# Mutating a minibinder against a DUF302 protein

The target is a DUF302 domain-containing protein from Archaeoglobaceae: MVGYGKVVDLGFDEAVERVKERLAEEGFSVVCEIDVGKTIREKIGKEIGRYVILGACNPHHSFNVLSANREFGLLMPCNVVVYSLDDGVHISAITPLALAQQFGDERITETAGEVEESLKRVIDSI

The starting minibinder has 65 residues: SGDLTEADRKAIQEMNAMISIVLLDEDGRTGFTVEDAEEFLDVLAEEGLPPRFVRRFRRILEAAR

The site is largely hydrophobic. Binder helix 1 lies against target strands bearing Tyr51, Asn79, Val81 and Ile94. The following loop and helix 2 meet the target's Ile40, Lys43, Ile44 and Lys46, while helix 3 reaches its Leu74.

All structures are predicted, and every verdict on binding is computed from them, not measured. Each variant is compared with the template, the best design so far, which changes only when a variant beats it.

## Leu24Gln and Phe32Leu

What follows from glutamine in helix 1 and leucine in the loop? The modelled interface deteriorates. Leu24 rests on target Val81 and Ile94, whereas polar Gln24 only grazes target Met1 and Val2. Leu32 keeps target Ile48 but trades Ile40 for Lys46, and the binder shifts. Either mutation could be responsible.

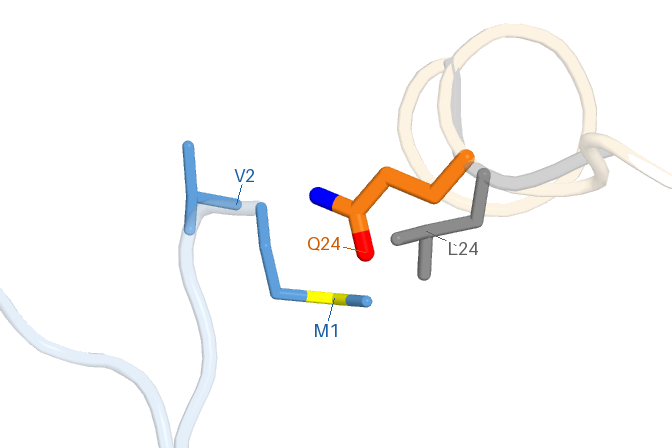
Leu24Gln near target Met1 and Val2, with the old binder laid onto the new pose (old side chain gray, new orange, target residues blue). Only one of the repeated predictions is pictured each time, with dashes for its possible hydrogen bonds; some don't hold up in repeat predictions, and the text doesn't count them.

## Asn16His and Leu24Gln

How does Gln24 fare alongside histidine at 16? This variant is a poorer predicted binder. Asn16 hydrogen-bonds to target Asn79 and the backbone of Leu74 and Leu75; His16 keeps only the Leu74 bond. Gln24 again gives up the packing on target Val81 and Ile94, suggesting that an amide suits this nonpolar patch badly.

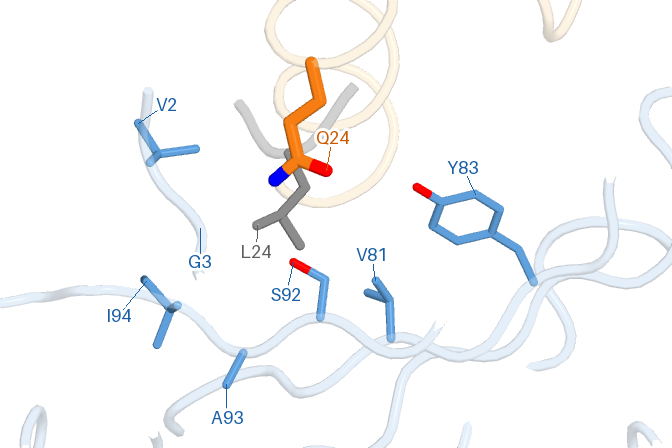
Leu24Gln among target Val2, Val81, Tyr83, Ser92 and Ile94.

## Leu23Ala and Leu24Met

What if two adjacent leucines in helix 1 become alanine and methionine? The modelled interface deteriorates. Ala23 loses the leucine's contacts with target Val2, Ile94 and Leu99, and Met24 holds target Val81 but not Ile94. Both mutations remove hydrophobic packing, so their costs cannot be separated here.

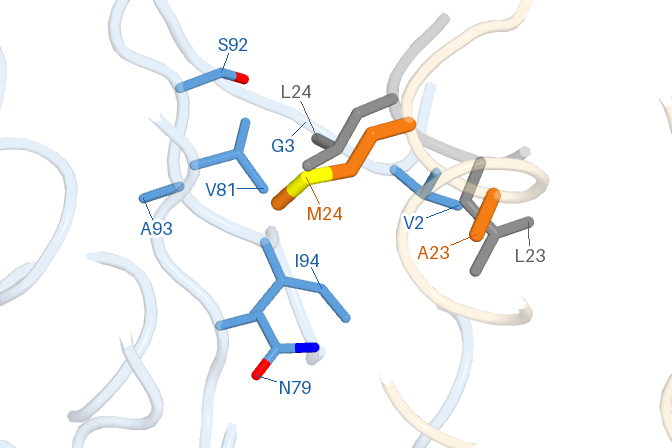
Leu23Ala and Leu24Met near target Val2, Val81 and Ile94.

## Phe32Ile and Phe53Ala

What comes of replacing a phenylalanine in the loop and another in helix 3? The result is a poorer predicted binder. Ile32 touches target Lys46 and Ile48 but misses Ile40, and Ala53 cannot reach target Leu74 as the ring does. The backbone hydrogen bond from binder Gly31 to target Lys46 also disappears.

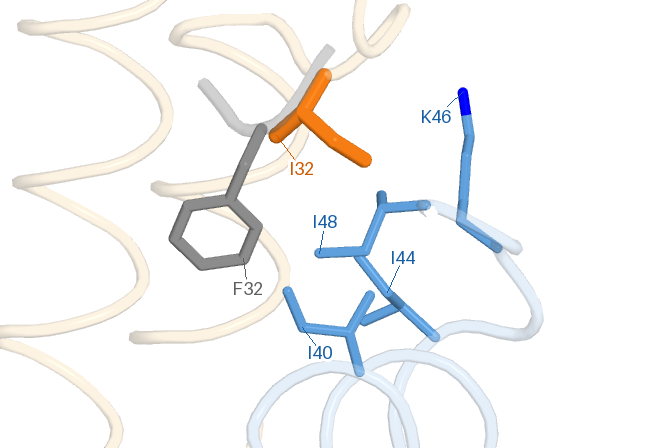
Phe32Ile beside target Ile40, Ile44, Lys46 and Ile48.

## Asp36Glu

Does one extra methylene in helix 2 matter? The modelled interface deteriorates sharply, and no reliable binding arrangement emerges. Asp36 lies against target Ile44 and forms a salt bridge with target Lys46. Glutamate keeps the charge, so the shorter reach of aspartate is probably what fits here.

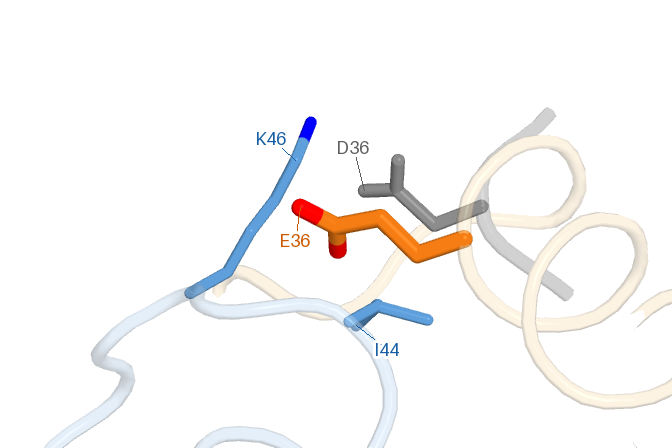
Asp36Glu beside target Ile44 and Lys46.

## Ser20Thr and Ile21Ala

What happens when helix 1 gains a methyl at 20 and loses bulk at 21? The modelled interface improves, and this variant becomes the template. Thr20 preserves serine's hydrogen bond to target Asn79 and now packs against target Ile53 in place of Ile94. Ala21 retains target Tyr51 but loses Val36. Threonine's mix of hydroxyl and methyl plausibly suits a polar residue in nonpolar surroundings, though the pair does not isolate it.

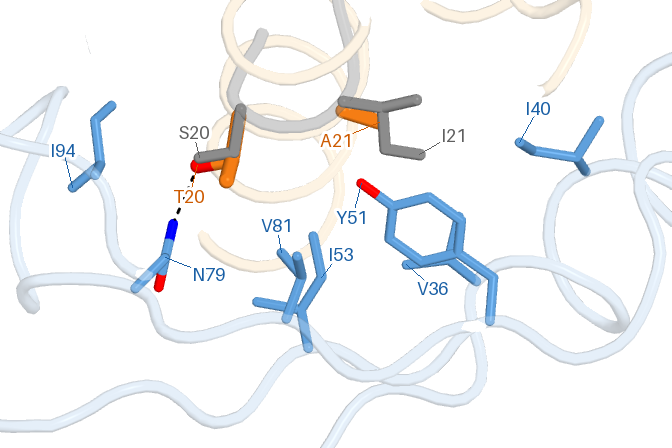
Ser20Thr and Ile21Ala near target Val36, Tyr51, Ile53 and Asn79.

## Leu24Phe

How does an aromatic ring do at 24? It gives a far poorer predicted binder, with no dependable placement on the target. The template's Leu24 nestles against target Val81, Ala93 and Ile94. Phenylalanine is also hydrophobic, so its size or flat shape is the likely obstacle.

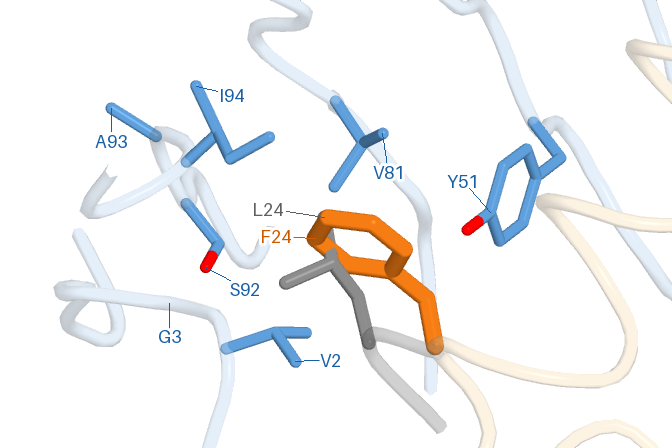
Leu24Phe among target Tyr51, Val81, Ala93 and Ile94.

## Asn16Ala and Phe32Leu

What does alanine at 16 do together with leucine at 32? The modelled interface holds about level, and the template stays. Ala16 gives up hydrogen bonds to the backbone of target Leu74 and Met76 but still touches Leu75. This time Leu32 keeps both target Ile40 and Ile48. Those hydrogen bonds may be dispensable, or new contacts elsewhere, such as binder Val43 with target Lys43, may compensate.

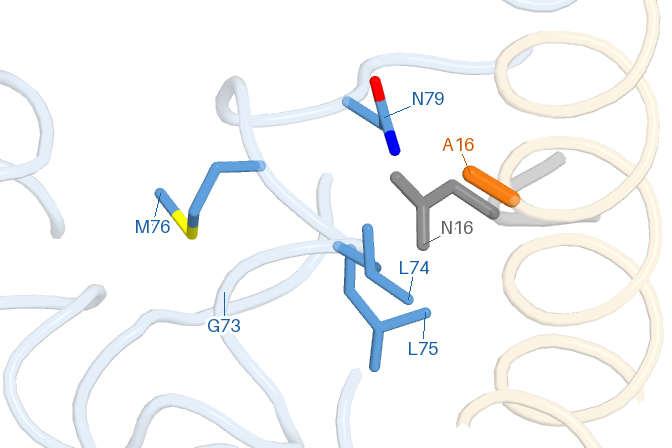
Asn16Ala near target Leu74, Leu75, Met76 and Asn79.

## Leu44Glu and Arg56Ala

What is the effect of adding an acid to helix 2 and removing a base from helix 3? The variant is a better predicted binder and takes over as the template. Leu44 only brushes target Lys43, whereas Glu44 forms a salt bridge with it. Ala56 surrenders arginine's salt bridge to target Glu71 and its packing on Leu74. The new charge pair is an appealing explanation, but either mutation may contribute.

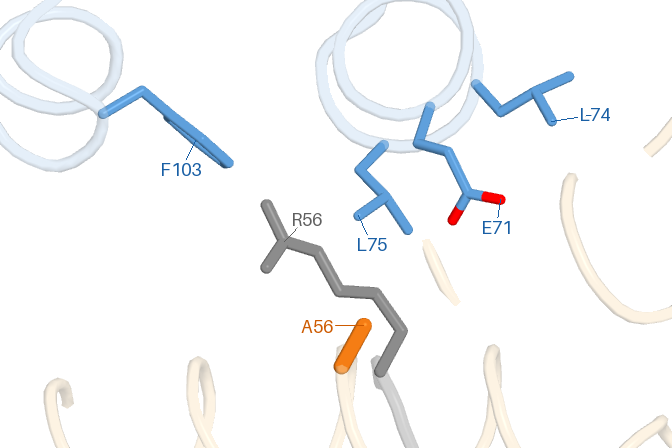
Arg56Ala near target Glu71, Leu74, Leu75 and Phe103.

## Ile60Val

What does trimming one carbon from helix 3 do? The modelled interface deteriorates. Ile60 packs against target Leu75, which the shorter valine scarcely reaches. With no other mutation present, the weakened hydrophobic contact is the likely cause.

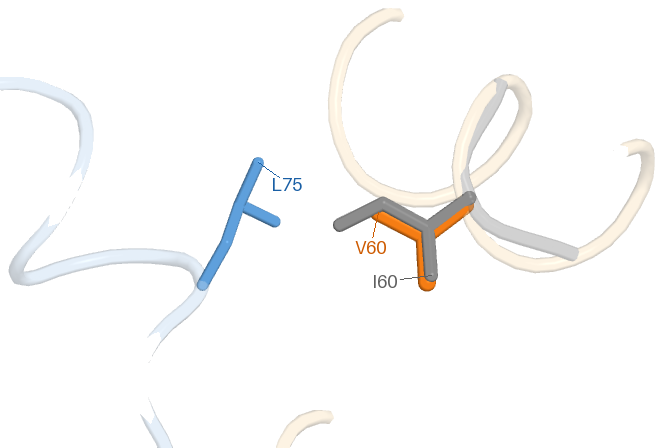
Ile60Val beside target Leu75.

## Asp25Trp and Phe32Ile

How does the loop respond to tryptophan and isoleucine? A much poorer predicted binder results, and its position on the target is uncertain. Asp25 has no lasting target contact to lose, while Phe32 rests on target Ile40. Tryptophan's bulk or isoleucine's branching might disturb the loop, but the contacts do not settle this.

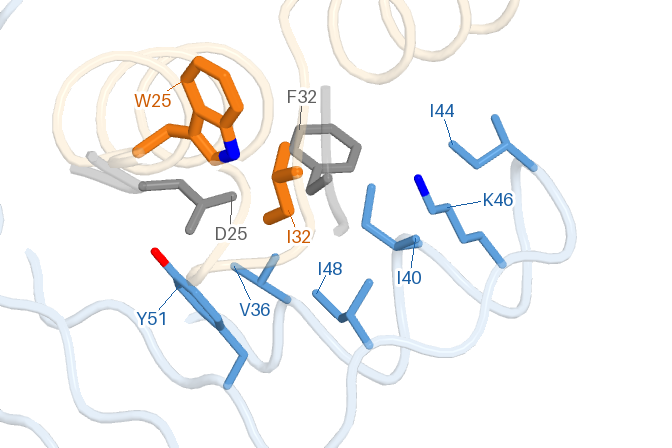
Asp25Trp and Phe32Ile, with target Val36, Ile40, Ile48 and Tyr51.

## Glu14Ser and Leu24His

What about serine and histidine in helix 1? The modelled interface deteriorates severely, leaving no trustworthy picture of the complex. In the template, Glu14 touches target Thr39, and Leu24 meets target Val81, Ala93 and Ile94. A polar ring probably fits that patch badly, in keeping with the other replacements at 24, although Ser14 may share the blame.

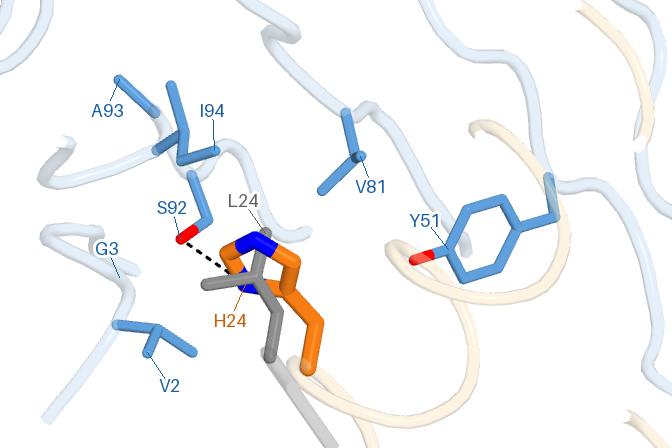
Leu24His among target Tyr51, Val81, Ala93 and Ile94.

## Gly31Ala and Glu47Asp

How do an added methyl in the loop and a shorter acid in helix 2 fare? They make a far poorer predicted binder. Gly31 forms a backbone hydrogen bond with target Lys46 that Ala31 lacks, perhaps because the loop needs a conformation that glycine adopts more easily. Asp47 hardly reaches target Lys43, losing glutamate's salt bridge. Either loss could matter.

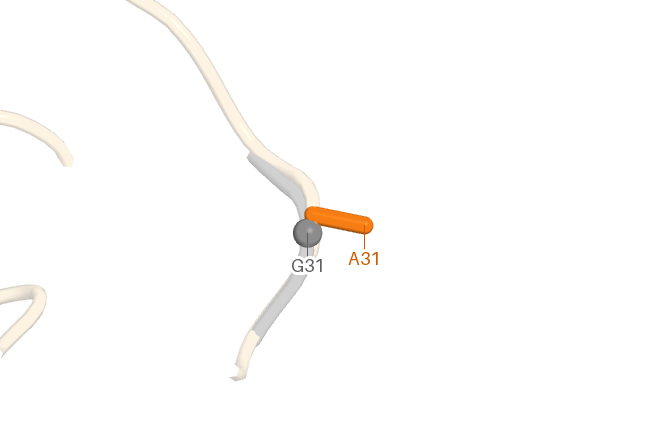
Gly31Ala, with no target residue near enough to be drawn.

## Leu23Ala

What does alanine at 23 do on its own? The modelled interface deteriorates. In this template Leu23 packs against target Ile94, and alanine makes only glancing contact. Binder Gln13 gains contacts with target Cys32 and Ile34, but these apparently cannot replace a large nonpolar side chain at 23.

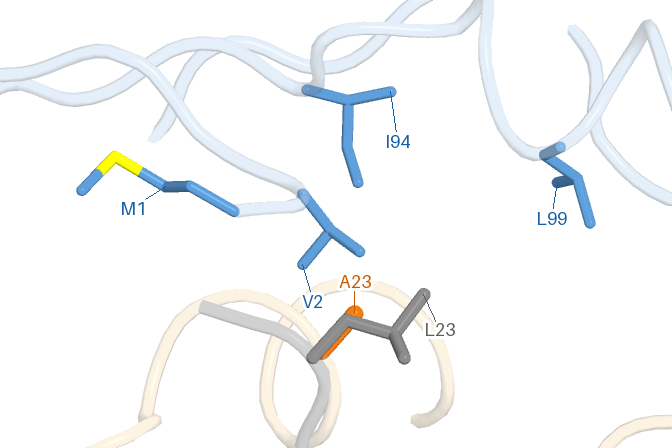
Leu23Ala near target Met1, Val2, Ile94 and Leu99.

## Gln13Leu and Met18Trp

What follows when helix 1 takes a leucine and a tryptophan? The variant is a much poorer predicted binder. Leu13, like the glutamine, only skims target Ile34. Met18 contacts target Ile40, while Trp18 spreads over Thr39 and Lys43 as well. Binder Glu14 gains a salt bridge to target Lys43, but binder Glu47 loses its own, and binder Phe40 and Val43 lose packing. The large ring may be crowding out helix 2.

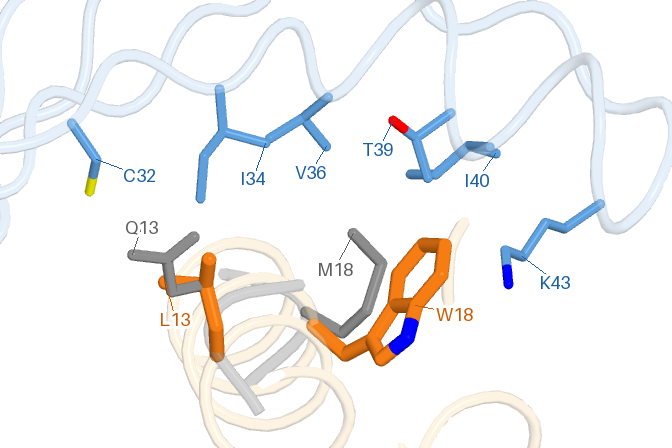
Gln13Leu and Met18Trp near target Ile34, Thr39, Ile40 and Lys43.

## Ala21Ile

What happens when isoleucine returns to 21? The modelled interface improves, and this variant becomes the template. Alanine touches only target Tyr51, while isoleucine also reaches target Val36, and binder Phe40 picks up target Ile40. This suggests that the earlier gain came from Thr20, in spite of Ala21.

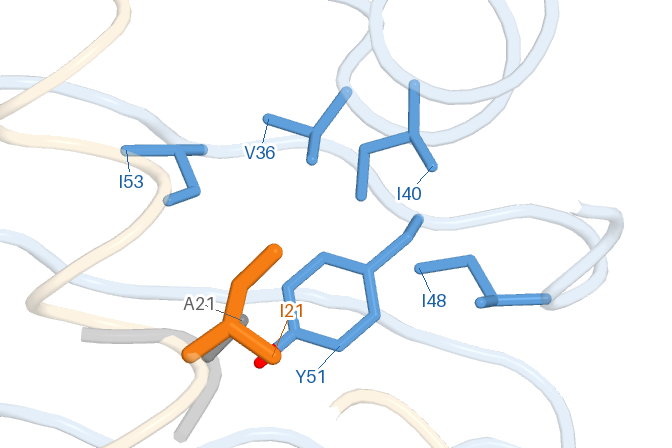
Ala21Ile among target Val36, Ile40, Tyr51 and Ile53.

## What this target wants from a binder

The best design carries Ser20Thr, Leu44Glu and Arg56Ala, and is a far better predicted binder than the start: SGDLTEADRKAIQEMNAMITIVLLDEDGRTGFTVEDAEEFLDVEAEEGLPPRFVRAFRRILEAAR

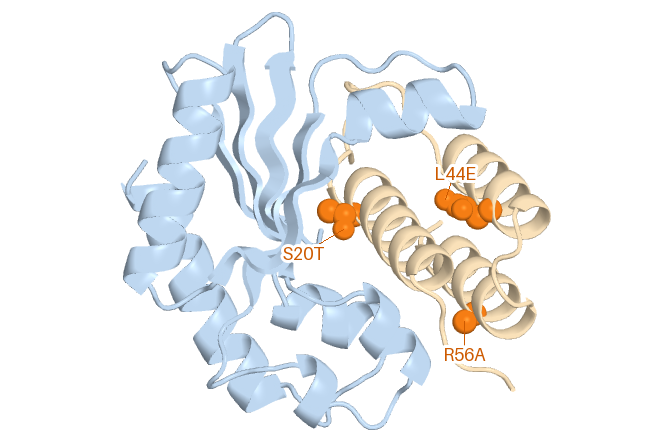
The final complex, with the target pale blue, the binder pale orange and side chains that differ from the start as orange spheres.

The predictions favor closely fitted aliphatic side chains: Ile21 against target Val36 and Tyr51, Leu23 against target Ile94, Leu24 against target Val81 and Ile94, and Ile60 against target Leu75. Threonine at 20 appears to combine packing with a hydrogen bond to target Asn79.

Near the target's lysines, they favor acids of suitable length: Asp36 for target Lys46, and probably Glu44 and Glu47 for target Lys43. Gly31 and Phe32 are reasonable to keep in the loop, although neither is tested alone. Binder positions 16 and 56 seem more forgiving.

The predictions argue against shrinking binder residues 21, 23 or 60, lengthening Asp36, or putting polar or aromatic side chains at 24. Tryptophan at 18 or 25 is also suspect, though each is seen only alongside another mutation.